A nanobody against a HEAT repeat protein, edit by edit

We start with a nanobody of 114 residues that lays all three of its binding loops, CDR1, CDR2 and CDR3, across a largely helical surface. That surface belongs to our target, a HEAT repeat domain-containing protein from an Acidobacteriota bacterium. Every structure and binding effect here is computed, and none is measured.

Here is the target: MVCCSGKQKLGRSQRPLLLWGIDNPRAVPLIVNFHSHPSPEVRFDVAFALGCFPNETLSVATLLHLMQDTDEEIRDWATFGLGVLGNNDSPEIRDALVRRISDSDEDVREEAMVGLGKRKDRRVLSVLLAALEQPTVTDRVIEGAYMMLDMQNEREGWKGADYAAALRERFSL

And here is the starting binder: QVQLQESGGGLVQAGGSLRLSCAASGSSISTDYAGWYRQAPGKQREFVAISRRKTIRYAGSVKGRFTISRDNAKNTVYLQMNSLEPEDTAVYYCNVLRLAEGYWGQGTQVTVSA

Folding the sequences together gives this model.
Amino acid sequence: MVCCSGKQKLGRSQRPLLLWGIDNPRAVPLIVNFHSHPSPEVRFDVAFALGCFPNETLSVATLLHLMQDTDEEIRDWATFGLGVLGNNDSPEIRDALVRRISDSDEDVREEAMVGLGKRKDRRVLSVLLAALEQPTVTDRVIEGAYMMLDMQNEREGWKGADYAAALRERFSL
Amino acid sequence: QVQLQESGGGLVQAGGSLRLSCAASGSSISTDYAGWYRQAPGKQREFVAISRRKTIRYAGSVKGRFTISRDNAKNTVYLQMNSLEPEDTAVYYCNVLRLAEGYWGQGTQVTVSA
Repeated sequence: MVCCSGKQKLGRSQRPLLLWGIDNPRAVPLIVNFHSHPSPEVRFDVAFALGCFPNETLSVATLLHLMQDTDEEIRDWATFGLGVLGNNDSPEIRDALVRRISDSDEDVREEAMVGLGKRKDRRVLSVLLAALEQPTVTDRVIEGAYMMLDMQNEREGWKGADYAAALRERFSL
Repeated sequence: QVQLQESGGGLVQAGGSLRLSCAASGSSISTDYAGWYRQAPGKQREFVAISRRKTIRYAGSVKGRFTISRDNAKNTVYLQMNSLEPEDTAVYYCNVLRLAEGYWGQGTQVTVSA
């Protein structure tokens, strides 16, 4: 479920739908009670639901915990919710993202790269460059790159190597 | 920016099938968060299905009957709805999230008659 504020791209005035499915932040204290449930399906639902309220203090604390879950899908969604959907920036959040750039799961690693790119954290640079220089480069890695470069979107015609070159120039590598 | 164009809604008899489409333009959505939501009259909008990377999840009420899928070449997300029931009557919304910004379609009406 995506519960972030929506934009109507067709220009018609519609109420922004900030809270789809779980539409009241007063639910957050109840949701977090299940963060250690033995069922990974329940813990996934916690991570997913808290992504709808990624800036609430309890959401941040709980998502930081779930970023270390044994289940990689839960770590992926927690990293996405806190690192990408959320706007909070702190040494604790950055350090948690840095720990995830070496995660065993590729999706978790890539979400952490986007989260660090969003925050312009130079610690992502070596892993990001290595990923950009591979024969195939995912769209998520490209997003990490252009966010780290403070660009609004991908650049037409650019490939991973172009982003790598730009990063090396920008950060004197 | 992402722009969404929904299609495929309509009137169908119970037991029938429909396929909804949500064509995106402006940016690739191959690894982006995409989902389907619905709102019946007098009810809160509810989650139907999501697709993001390797994650595919469904609401319990539609599991086994509905299938979300993607065609990355067409930058389009689909919702295949089989074995439709009158309780599936709702406005269905496509939702895409890219770079923490949410984009919604206008919604498409699905009406399932007894």

Numbering runs sequentially along each chain, with no antibody scheme. From CDR2, the binder's Arg52, Arg53, Lys54 and Arg57 form salt bridges with acidic target residues, while its Ile50 rests against the target's Phe48 and Trp77. In CDR1, Tyr33 covers the target's Trp77 and Phe80. In CDR3, Leu97 also meets Phe80, while Arg98 and Leu99 gather around the target's Glu143.

We begin by giving the binder Arg98→Glu and Ala100→Ile, and the mutant scores about level with the start. Glu98 loses the salt bridge to the target's Glu143 and finds no lasting partner, while Ile100 meets the target's Val84 and Met147 instead of Leu85. A gain may be offsetting a loss, or neither may matter much. We keep the starting design.

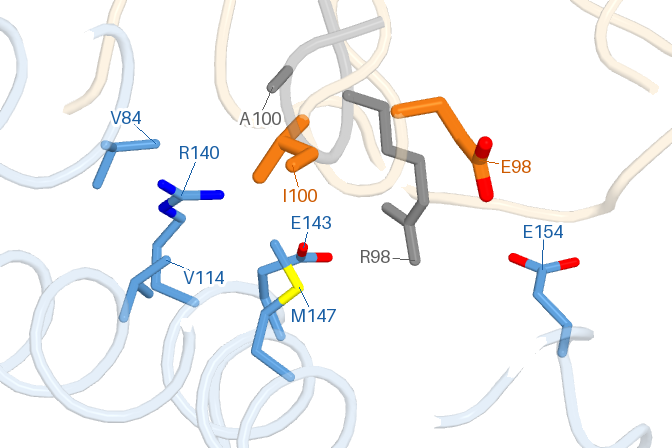
Ala100→Ile and Arg98→Glu near the target's Val84, Glu143 and Met147, with old side chains gray, new ones orange and target residues blue. Here and below, any dashes link polar atoms that lie close in one sampled model; the text counts only contacts that most of the models share.

Thr31→Ser with Arg53→Ser is predicted to be harmless, though no help either. Binder position 31 only grazes the target in both forms. Ser53 replaces salt bridges to the target's Asp107 and Glu110 with a hydrogen bond to Asp107. As the pose shifts, the binder's Arg57 reaches the target's Glu41, which may compensate. Neither edit is kept.

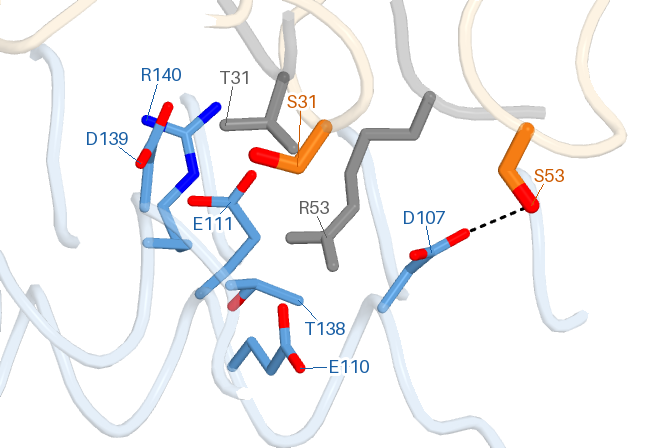
Arg53→Ser and Thr31→Ser with the target's Asp107, Glu110, Asp139 and Arg140.

With Arg52→Leu and Arg98→Gly, the modelled interface deteriorates sharply. Arg52 had paired with the target's Asp76 and Glu111, and Arg98 with its Glu143. The mutant cannot be placed reliably, so we have no new contacts to read. Since position 98 has already tolerated a charge reversal, suspicion falls on 52, although glycine could also loosen CDR3.

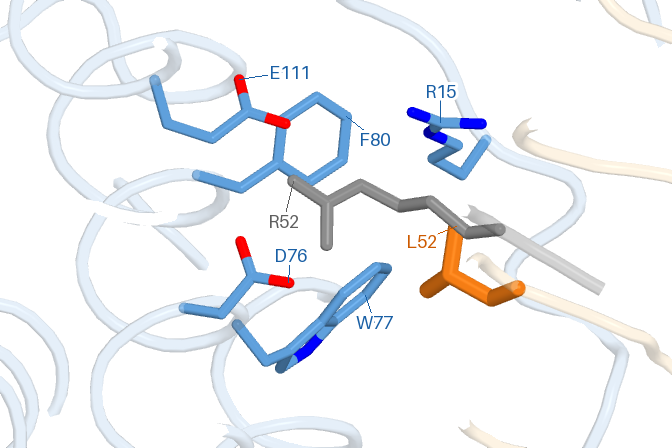
Arg52→Leu with the target's Asp76, Trp77, Phe80 and Glu111.

Leu99→Tyr, on its own, scores above the starting design. The ring keeps leucine's contacts with the target's Glu143 and Tyr146 and exchanges Met147 for Glu154. The binder resettles, its Arg98 switching to a salt bridge with Glu154 and its Ala100 backbone hydrogen bonding to Glu143. A broad aromatic side chain seems to suit this patch, and Tyr99 is carried forward.

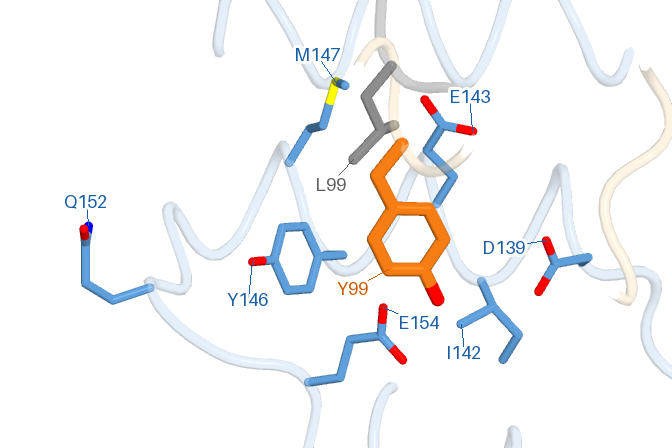
Leu99→Tyr among the target's Glu143, Tyr146, Met147 and Glu154.

Next come Asp32→Trp and Arg52→Gly, which together are predicted to be very harmful. In the best design so far, Asp32 lies against the target's Arg140, and Arg52 bridges its Asp76 and Glu111 while resting on Trp77 and Phe80. Glycine can do none of arginine's work, but with no trustworthy pose for this mutant, the bulky tryptophan remains a suspect too.

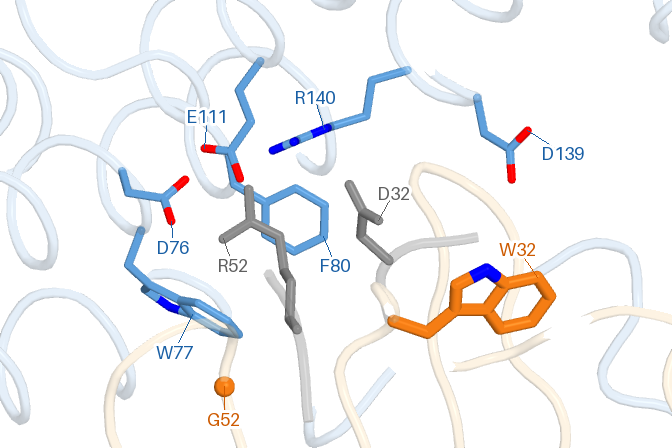
Arg52→Gly and Asp32→Trp with the target's Asp76, Trp77, Glu111 and Arg140.

The mutant carrying Ser27→His, Ser30→Asp and Arg52→Ser scores far below the best design so far. His27 gains a hydrogen bond to the target's Glu154, and Asp30 holds on to nothing. Ser52 merely brushes the target's Asp76, giving up arginine's salt bridges and aromatic contacts. That loss is the likeliest cause, though it is not isolated here.

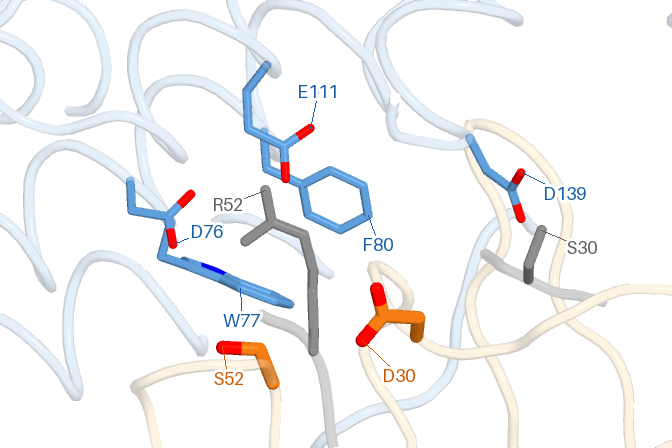
Arg52→Ser and Ser30→Asp with the target's Asp76, Glu111 and Asp139.

Now take Tyr33→Ser, Arg52→Lys and Leu97→Ile. The modelled interface improves. Lys52 keeps the salt bridges to the target's Asp76 and Glu111 and still lies on its Trp77 and Phe80. Ser33 touches Phe80, where tyrosine had touched the target's Val2 and Trp77, and Ile97 adds the target's Leu85 to its contacts. The three may simply fit better together; we cannot credit any one, and all are kept.

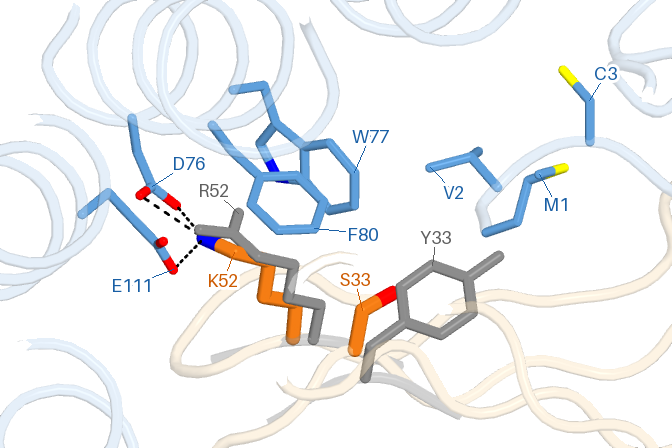
Arg52→Lys and Tyr33→Ser with the target's Val2, Asp76, Trp77, Phe80 and Glu111.

Against that design, Lys52→His with Arg53→Ser is predicted to be harmful. His52 stays on the target's Trp77 and Phe80 but forms no salt bridges. Ser53 trades those with the target's Glu106, Asp107 and Glu110 for hydrogen bonds to its Asp76 and Arg140. Histidine is mostly neutral, so both edits withdraw positive charge from an acidic patch, a plausible cost.

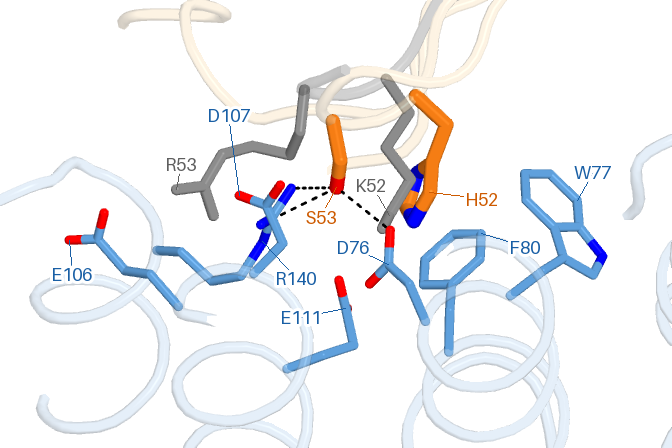
Lys52→His and Arg53→Ser with the target's Asp76, Glu106, Asp107 and Glu111.

Back in CDR3, Arg98→Lys with Tyr99→Phe is predicted to be helpful. Lys98 pairs with the target's Glu143, where arginine had paired with Glu154. Phe99 gives up the hydrogen bond to Glu154 but still nestles against the target's Glu143, Tyr146 and Glu154, suggesting that the ring matters more than the hydroxyl. Both edits join the best design so far, their separate shares unknown.

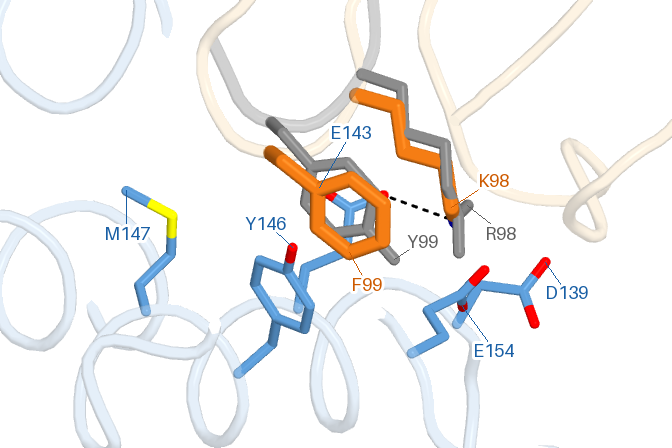
Tyr99→Phe and Arg98→Lys with the target's Glu143, Tyr146 and Glu154.

When we combine Ser27→Ala, Thr55→Pro and Arg57→Gln, the modelled interface deteriorates badly. Ala27 cannot keep serine's hydrogen bond to the target's Glu154. Pro55 lets go of the target's Phe44, Glu73 and Trp77, where threonine had supplied both packing and hydrogen bonds. Gln57 still touches Phe44 but loses the salt bridges to the target's Glu41, Asp45 and Glu73. Any of these losses could contribute.

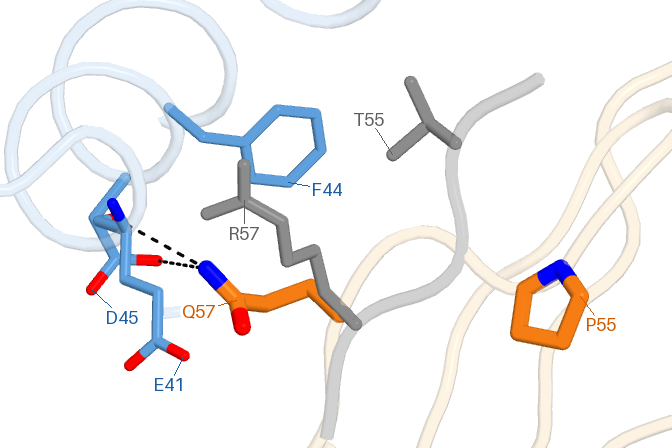
Arg57→Gln and Thr55→Pro with the target's Glu41, Phe44 and Asp45, the old binder laid onto the new pose.

Ile50→Met alone scores below the best design so far. Methionine keeps the contacts with the target's Phe48 and Trp77 and even adds its Met1. But the pose moves, parting the binder's Ser33 from the target's Phe80 and breaking the hydrogen bond from binder Thr55 to target Glu73. The stiffer, branched isoleucine may seat the loops better.

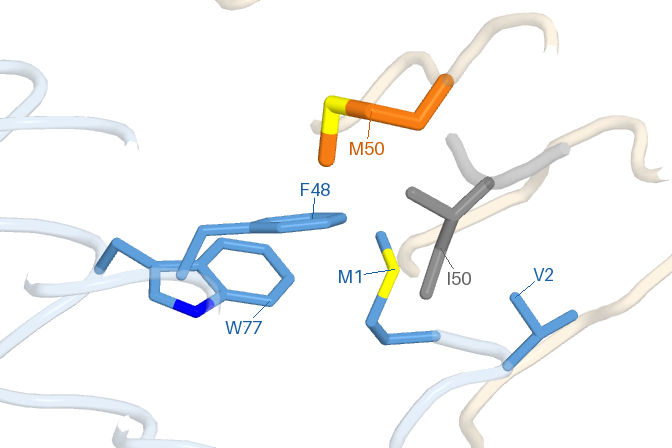
Ile50→Met with the target's Met1, Phe48 and Trp77.

Ile29→Phe with Lys52→Leu is predicted to be strongly harmful. Binder position 29 hardly reaches the target's Asp139, before or after. Leu52 preserves the packing against the target's Trp77 and Phe80 but has no charge to offer Asp76 and Glu111. It appears that hydrophobic contact alone is not enough there.

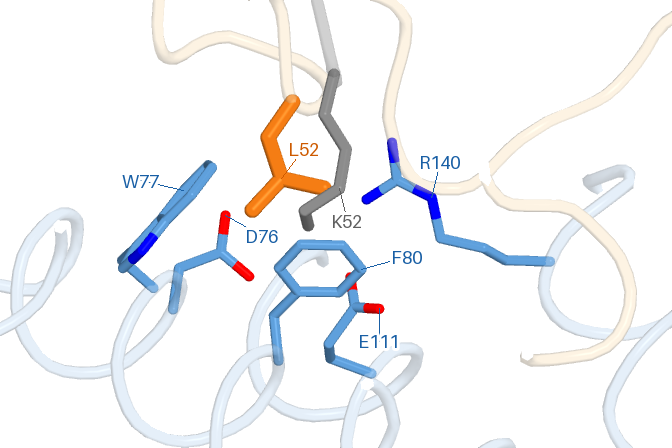
Lys52→Leu with the target's Asp76, Trp77, Phe80 and Glu111.

After the single edit Ile97→Pro, the modelled interface deteriorates severely. Isoleucine had sat on the target's Phe80 and Leu85; proline leaves both and touches its Val2. The binder shifts, and CDR1 loses hydrogen bonds to the target's Asp139 and Arg140. Proline restricts the backbone and lacks an amide hydrogen, so it may distort the base of CDR3 as well.

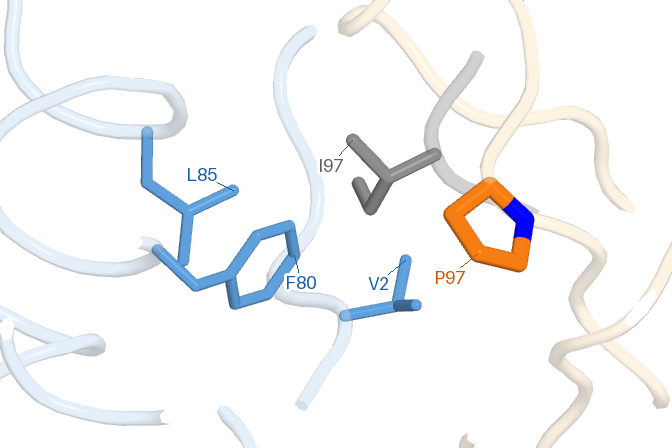
Ile97→Pro with the target's Val2, Phe80 and Leu85.

What about Lys52→Arg, which restores the starting residue? This mutant scores far below the best design so far. Its own contacts do not explain why, since arginine retains the target's Asp76, Glu111, Trp77 and Phe80. Nearby, though, the binder's Ser33, Ile50 and Arg53 lose contacts with the target's Phe80, Trp77 and Glu106, respectively. In these surroundings, the bulkier tip perhaps pushes its neighbours out of place.

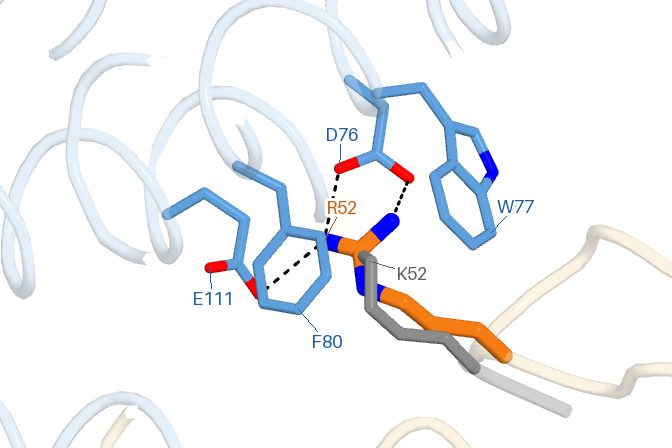
Lys52→Arg with the target's Asp76, Trp77, Phe80 and Glu111.

Together, Lys52→Ala, Lys54→Arg and Thr55→Leu are predicted to be highly harmful. No dependable pose emerges, so we can only reason from the old contacts. Alanine cannot pair with the target's Asp76 and Glu111, and leucine lacks threonine's hydroxyl beside its Glu73 and Trp77. Arg54 at least retains the charge that faced the target's Asp105 and Asp107.

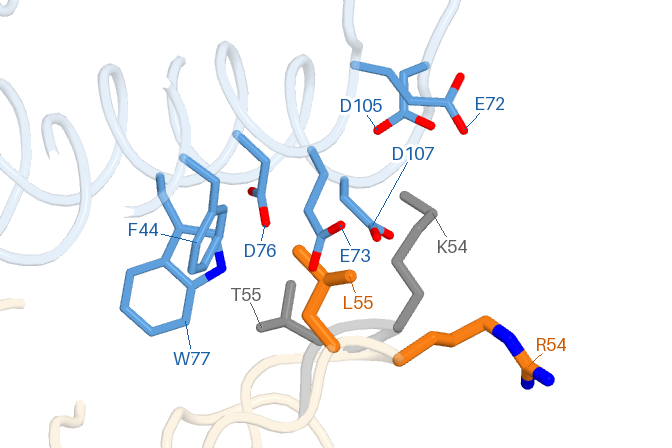
Thr55→Leu and Lys54→Arg laid onto the earlier design's pose, with the target's Phe44, Glu73, Trp77, Asp105 and Asp107.

With Lys52→His and Lys54→Tyr, the modelled interface deteriorates greatly. His52 keeps the aromatic contacts but has only a hydrogen bond to the target's Glu111 in place of lysine's salt bridges. Tyr54 just skims the target's Asp107, where lysine had paired with both Asp105 and Asp107. Removing so much positive charge from CDR2 probably leaves those acids poorly matched.

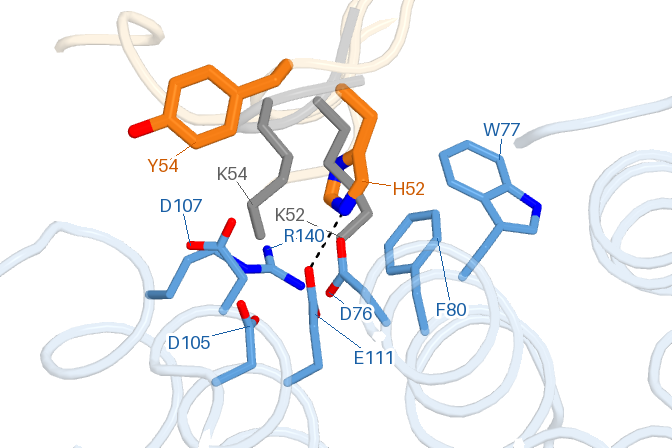
Lys52→His and Lys54→Tyr with the target's Asp76, Asp105, Asp107 and Glu111.

Arg53→Lys with Ile97→Met scores far below the best design so far. Lys53 keeps the salt bridge to the target's Glu110 but drops those to Glu106 and Asp107, perhaps because lysine's small tip spans fewer acids. Met97 holds the target's Leu85 and loses Phe80. Serine was tolerated at 53 in an earlier setting, so position 97 may bear much of the cost.

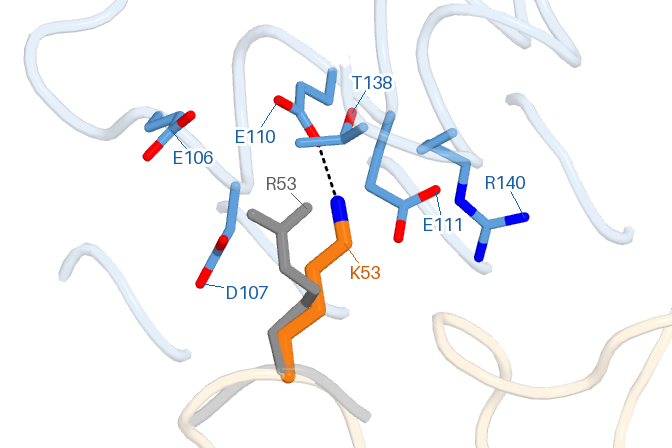
Arg53→Lys with the target's Glu106, Asp107 and Glu110.

Lys52→His by itself is predicted to be harmful. The ring lies on the target's Trp77 and Phe80 and hydrogen bonds to Asp76, but the salt bridges to Asp76 and Glu111 are gone. The binder's Thr55 also loses its hydrogen bonds to the target's Glu73 and Trp77. Since arginine fares worse still in this setting, shape seems to count alongside charge.

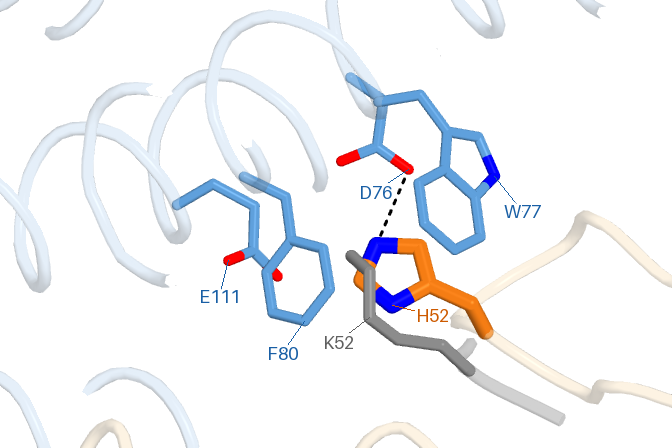
Lys52→His with the target's Asp76, Trp77, Phe80 and Glu111.

The best design overall, then, differs from the start by Tyr33→Ser, Arg52→Lys, Leu97→Ile, Arg98→Lys and Leu99→Phe, the last by way of tyrosine. It scores far above the starting design, and its interface is predicted with confidence.

Here is its sequence: QVQLQESGGGLVQAGGSLRLSCAASGSSISTDSAGWYRQAPGKQREFVAISKRKTIRYAGSVKGRFTISRDNAKNTVYLQMNSLEPEDTAVYYCNVIKFAEGYWGQGTQVTVSA

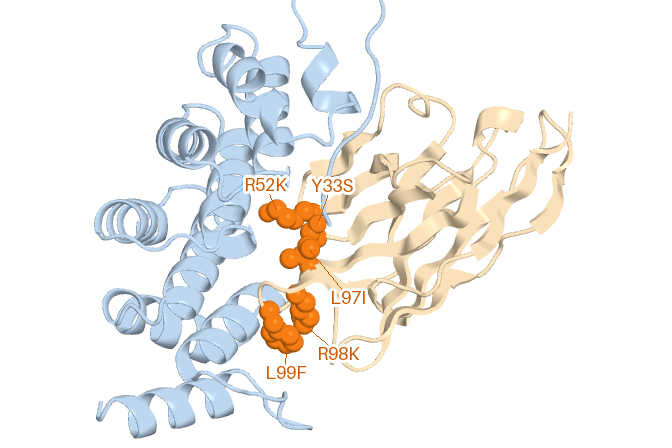
The whole final complex, with the target pale blue, the binder pale orange and side chains that differ from the start as orange spheres.

So what does this target want from a binder? The predictions favor a positively charged CDR2 spread over its acidic surface. At the centre is the binder's Lys52, reaching the target's Asp76 and Glu111 while lying across its Trp77 and Phe80. The binder's Arg53, Lys54 and Arg57 meet the surrounding acids, and Thr55 adds a small hydrogen-bonding side chain, though these four were only tested alongside other edits. At binder position 50, branched isoleucine is preferred to methionine.

In CDR3, the predictions favor a branched hydrophobic residue at 97 for the target's Phe80 and Leu85, and an aromatic ring at 99 against its Glu143 and Tyr146. Lysine at binder position 98 and serine at 33 belong to favored combinations, with less evidence that either is required. The things to avoid are proline at 97, stripping CDR2 of several charges or hydrogen bonds at once, and replacing Lys52 in this final setting, even with an arginine of the same charge.